The target is a nucleotidase from Candidatus Nanohaloarchaea, or possibly one domain of it.

Target sequence: MKIGIDFDRVLFDTDRFNEYMKKETGLKHVEENVYDERGCYSPEKHAEASGIDVKEVYDAVKDLESFVYDDIDLLEDLESHTLVIVTRGEEKYQKAKIEASGIGDIFEEIYVVQEGSKDVDGLEFLVDDREEEIHRAGIPGLVLNREEHGMKHVVKFAGGKK

Starting minibinder: MEKFEFTEEEKEKLLKMSPEEAYDFANERLAEIYPDVKDLDELRYDAFWQILGVVAQSVLDSAEEMSEEEFEAMKKRYFEMFEEYRRRRAEEEQ

Folding the sequences together gives this model.
């Protein structure tokens, strides 16, 4: 089965990462809209609104392994399936976070969806923290809430070892 | 339109219904709540996705307590619900 797995808040503790970015860079809370017309977070807009160069943002996007949830190695139990990352966001920024996280080698492909449905070519199942994404994709899926669930639930549902 | 949500009591009933019964139940509930609305399609498909979510959540919540046979039956039920969704959607798009 081709299984799409969201990055932010599913594989990666994005809320803790966002607090880290505010501490490591000049990024701050701003009143301006920091999302583009597609609804993707724009590090360029956020940096401009914060009064810093976006290079400072990208220079801080490195060595992010500690923000990966500690149970993702359970995905080895799904090795008989095709695992892909399907993430929504600005392509450059999302790929930088994924590369810095060190987990890209677990997955066959990385799909960055900037607009439209996460129903990428041949996707048969979607794991996402947002129910809206699964509805929009129109394929079977699980809503993963990291406060209540973990990768053991994904592995069990997809037919992995208990 | 307002967002429709099943009650907790209704969610428990949905877990015991066949796929067709669950979808028909949603249609009946929406017709009761919105008797003057001529086109319920968006609300209907949102309610159907809630049903899928209820079944998937039940599988997640019960996964550690179930036998393998019980778990596979619940997983099969989820995919059957999804097949019924696709069937009904295809009929309306003709």

All structures and binding outcomes here come from computer prediction, not from measurement.

Trial 1 makes the replacement Asp46Glu in the binder's third helix, where the aspartate has no steady contact with the target. Honestly, the mutant looks like a wash in predicted binding. The longer glutamate finds no partner either, so the starting design remains the incumbent, the best design so far.

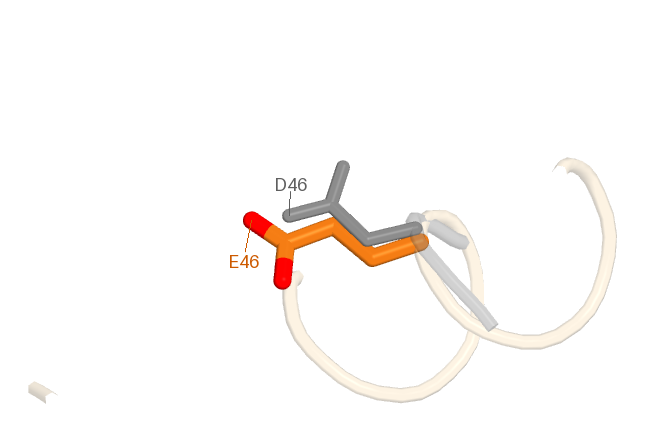
Asp46Glu, with the old side chain gray and the new one orange; target residues, blue in these close-ups, are too distant to appear. Here and below, any dashes link polar atoms that lie close in one sampled model; the text goes by what most predictions agree on, which may be fewer bonds.

Trial 2 tests Asp61Asn/Ala63Glu, also in helix 3. Asp61 grazes the target's His149, and Ala63 makes a backbone hydrogen bond to its Lys156. It would seem that the pair leaves predicted affinity about where it was. Asn61 still only brushes His149, while Glu63 forms salt bridges with Lys152 and Lys156, hydrogen-bonds to His153 and packs against His153 and Lys156. The cost of stripping water from these charges may cancel what they earn.

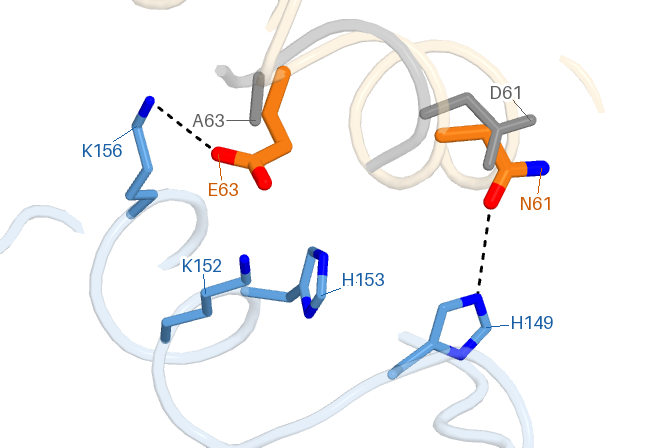
Asp61Asn/Ala63Glu with target His149, Lys152, His153 and Lys156.

Trial 3 is Trp49Asn/Lys75Phe. Trp49, in helix 3, rests on the target's Ile134, His135 and Gly138, and Lys75, in helix 4, lies against its Phe157. What this variant does to predicted binding is reduce it. No reliable pose emerges. Small, polar asparagine probably cannot cover the patch that tryptophan did, though the change at 75 could also be responsible.

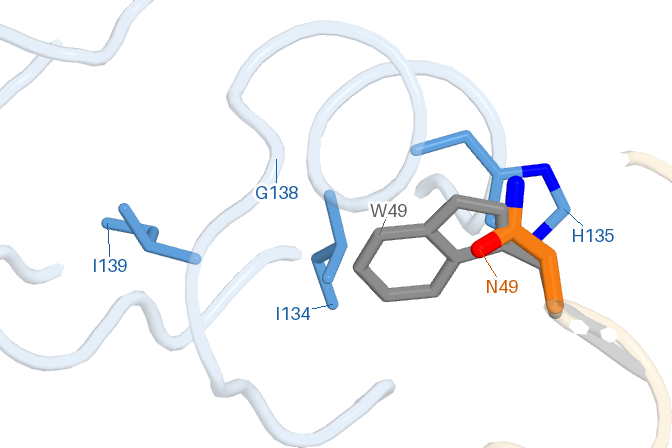
Trp49Asn overlaid on the incumbent's pose, with target Ile134, His135, Gly138 and Ile139.

Trial 4 makes Phe82Leu/Arg86Tyr in helix 4. Phe82 covers the target's Gly138, Ile139 and Pro140 loop, while Arg86 has no lasting contact. The mutant looks like a step backward in the prediction, and it cannot be placed on the target with confidence. A flat ring may suit this loop better than branched leucine, but the two replacements are not tested separately.

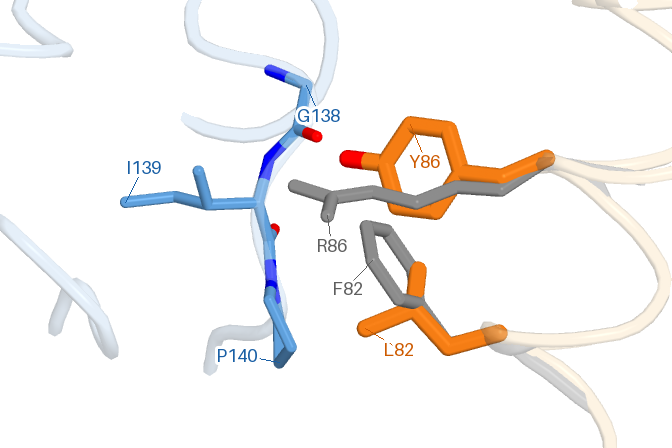
Phe82Leu/Arg86Tyr overlaid on the incumbent's pose, with target Gly138, Ile139 and Pro140.

Trial 5 tries Lys13Met/Val59Met. Lys13, in helix 1, makes no steady contact, and Val59, in helix 3, touches the target's Phe157. Modelled affinity would seem to stay where it was. Met13 remains out of contact and Met59 meets the same ring that valine did, so the extra length apparently adds little.

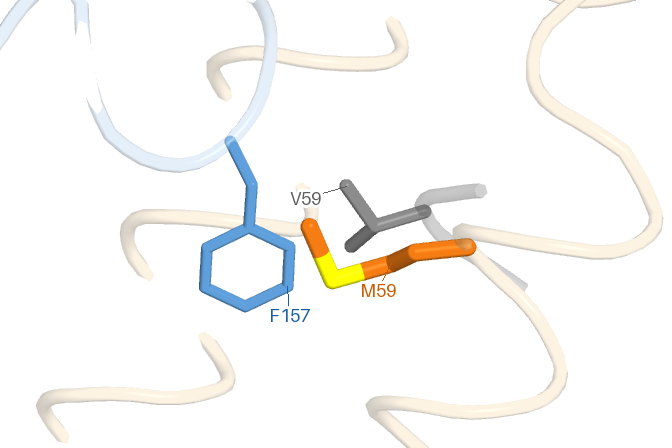
Val59Met with target Phe157.

Trial 6 is Gln57Met, at a helix 3 position that only skims the target's Glu148 and His149. What it does to computed binding is essentially nothing. Methionine does settle against His149, but this contact is perhaps too peripheral to matter.

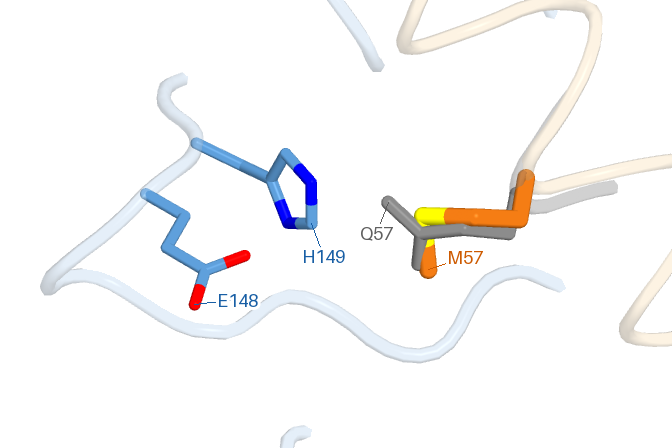
Gln57Met with target Glu148 and His149.

Trial 7 makes Phe79Leu in helix 4, where the ring sits among the target's Phe125, Pro140 and Phe157. Honestly, this looks like a setback for predicted binding. The variant has no dependable pose, and as a lone replacement it pins the loss on position 79. Leucine is hydrophobic too, so the likely deficit is the size and flat face of the aromatic ring.

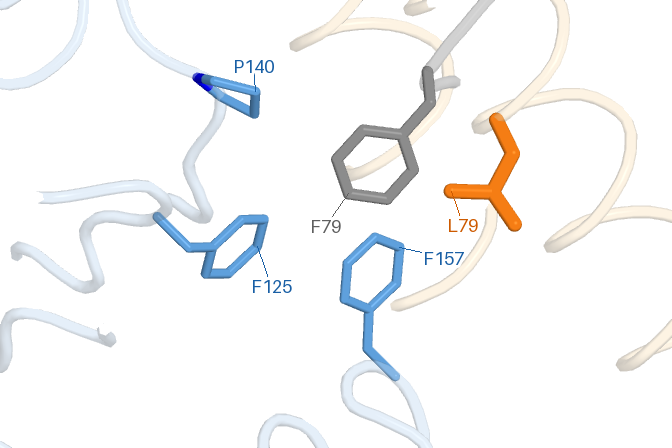
Phe79Leu with target Phe125, Pro140 and Phe157.

Trial 8 tests Ala63Met, at the alanine whose only contact is its backbone hydrogen bond to the target's Lys156. It would seem that predicted affinity ends up higher, and this variant becomes the incumbent. Met63 keeps that bond and packs against His153, Lys156 and Phe157, although the binder's Leu60 loses its contact with His153. Unlike the earlier glutamate, methionine reaches Phe157 and brings no charge, which may explain the difference.

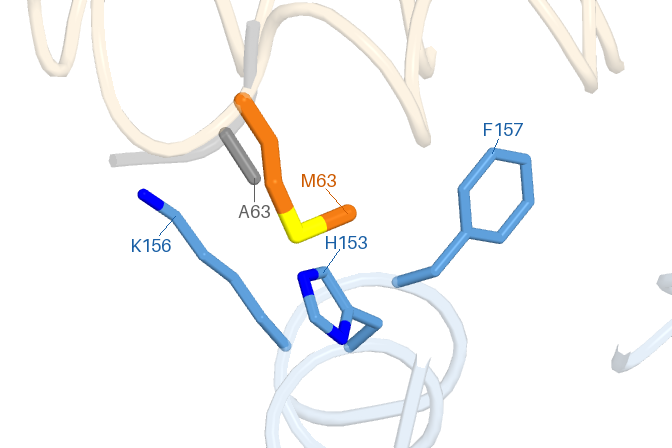
Ala63Met with target His153, Lys156 and Phe157.

Trial 9 applies Tyr45Gln/Trp49Met in helix 3. Tyr45 just grazes the target's His135, and Trp49 covers Ile134, His135 and Gly138. What the pair does to modelled binding is improve it, so both replacements join Met63 in the incumbent. Gln45 hydrogen-bonds to the backbone of His135, Met49 keeps all of tryptophan's partners, and the binder's Gln50 now leans on His135. Elsewhere, Met63 loses its backbone hydrogen bond and Phe82 its contact with Gly138. Slimmer side chains may let the helix seat better, but neither replacement can be credited alone.

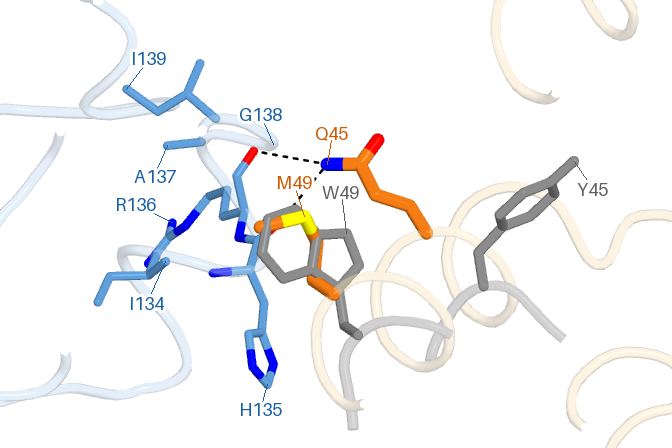
Tyr45Gln/Trp49Met with target Ile134, His135, Arg136, Ala137, Gly138 and Ile139.

Trial 10 makes Met49Tyr, exchanging the methionine that now lies on the target's Ile134, His135 and Gly138. The mutant looks like a long step backward in predicted binding. Tyrosine stays on His135 and Gly138 and even hydrogen-bonds to the Gly138 backbone, but it loses Ile134, and the binder's Gln50 comes off His135. Since the larger tryptophan fitted earlier, bulk alone is an unlikely cause. Nonpolar contact with Ile134 may simply be worth more than the new bond.

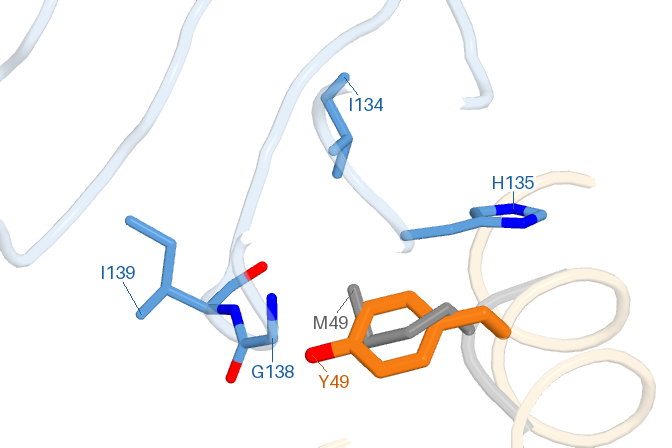
Met49Tyr with target Ile134, His135, Gly138 and Ile139.

Trial 11 is Leu60Met/Arg89Lys. In the incumbent, Leu60 of helix 3 touches the target's Leu142, His149 and, once again, His153, while Arg89 of helix 4 has no steady partner. Computed affinity would seem to rise, and both replacements are carried forward. Met60 has the same partners as leucine, Lys89 makes no lasting contact, and the binder's Phe79 regains a contact with Phe157. Flexible methionine may fit more snugly, though the contacts do not clearly explain the gain or assign it to either replacement.

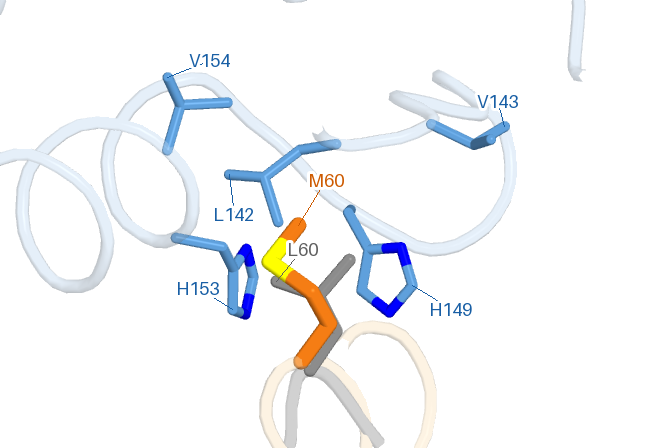
Leu60Met with target Leu142, Val143, His149, His153 and Val154.

Trial 12 tries Phe82Tyr, at the ring now resting on the target's Ile139 and Pro140. What it does to predicted binding is next to nothing. Tyrosine keeps both contacts, which suggests that the ring does the work and the hydroxyl is merely tolerated.

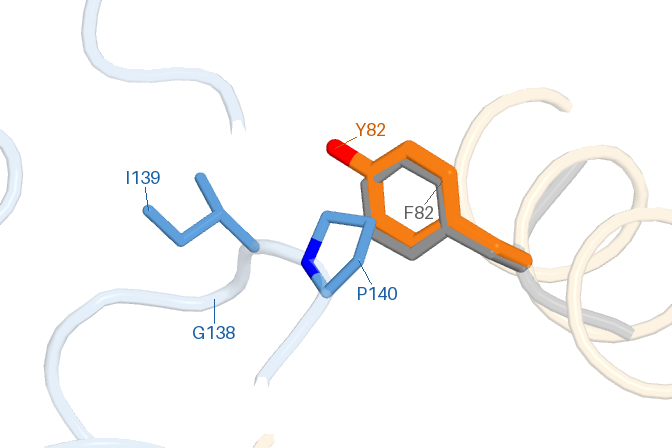
Phe82Tyr with target Gly138, Ile139 and Pro140.

Trial 13 makes Ala47Ser/Asp61Asn in helix 3. Ala47 has no steady contact, while Asp61 now hydrogen-bonds to the target's His149 and sits near the like-charged Glu148. Honestly, the prediction looks like a wash. Ser47 gains no partner, and Asn61 keeps the bond while removing the charge, so that repulsion was probably mild.

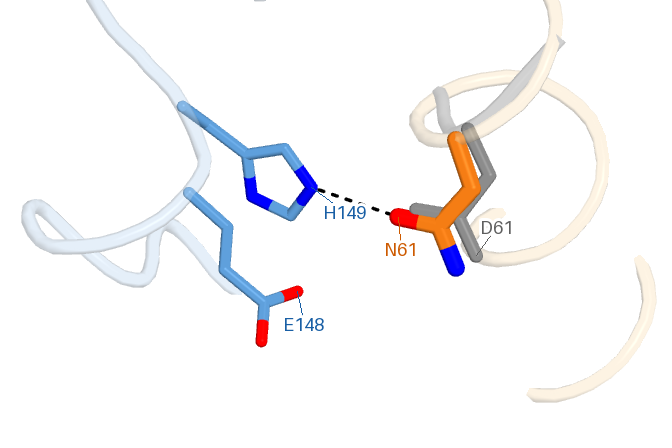
Asp61Asn with target Glu148 and His149.

Trial 14 tests Glu5Lys/Gln50Glu. Glu5 lies in a binder loop with no steady contact, and Gln50, in helix 3, leans on the target's His135. It would seem that modelled affinity stays about level. Lys5 forms a salt bridge with the target's Glu131, but Glu50, still on His135, puts a negative charge near that same glutamate. The two effects may offset each other.

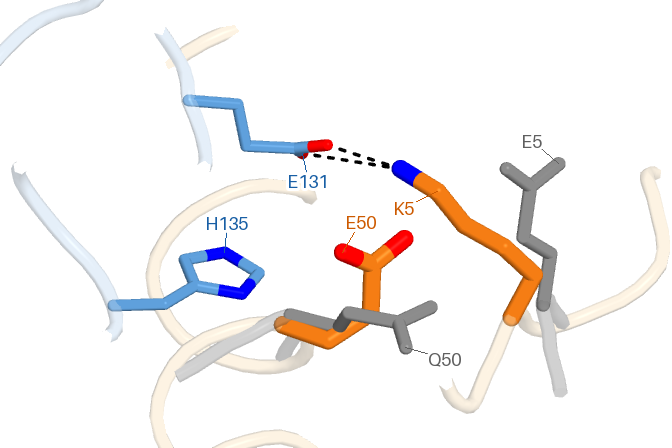
Glu5Lys/Gln50Glu with target Glu131 and His135.

Trial 15 is Met60Glu/Phe79Val. Met60 nestles against the target's Leu142, His149 and His153, and Phe79 against its Pro140 and Phe157. What this variant does to predicted binding is reduce it sharply, leaving no trustworthy pose. Valine is smaller than the leucine that already fared poorly at 79, and glutamate would push a charge against nonpolar Leu142. Either could account for the loss.

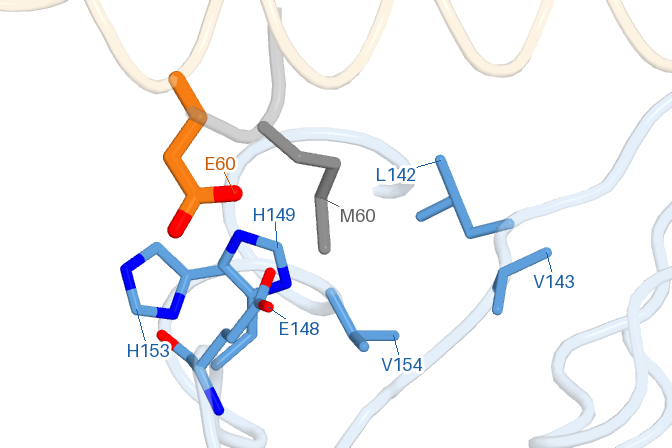
Met60Glu overlaid on the incumbent's pose, with target Leu142, Val143, Glu148, His149, His153 and Val154.

The best design overall is the one from trial 11, carrying Tyr45Gln/Trp49Met/Leu60Met/Ala63Met/Arg89Lys. It is predicted to bind far better than the starting design, with a confidently modelled interface.

Final sequence: MEKFEFTEEEKEKLLKMSPEEAYDFANERLAEIYPDVKDLDELRQDAFMQILGVVAQSVMDSMEEMSEEEFEAMKKRYFEMFEEYRRRKAEEEQ

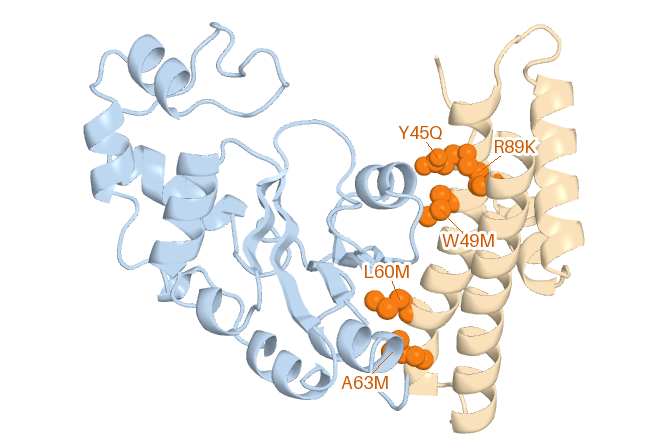
The final complex, with the target pale blue, the binder pale orange and the side chains that differ from the start as orange spheres.

Against this target, the predictions favor a largely nonpolar face built from the binder's helices 3 and 4. On helix 3, they favor methionine at 49 over the target's Ile134, His135 and Gly138, at 60 against Leu142, His149 and His153, and at 63 across His153, Lys156 and Phe157. On helix 4, they favor phenylalanine at 79 against Pro140 and Phe157, and phenylalanine or tyrosine at 82 over Ile139 and Pro140.

Polar contacts complete the modelled interface. The binder's Gln45 bonds to the target backbone at His135 and Arg136, and Glu64 pairs with the target's Lys152. The binder's Tyr78 packs on Pro140 and Phe157 while bonding to the Gly141 backbone, though neither 64 nor 78 was varied.

The predictions argue against shrinking the ring at 79 or placing tyrosine at 49. Less certainly, since each came with a second replacement, they disfavor asparagine at 49, glutamate at 60 and leucine at 82. Added salt bridges bring no clear predicted gain in the combinations tried, so close nonpolar packing appears to be the better investment.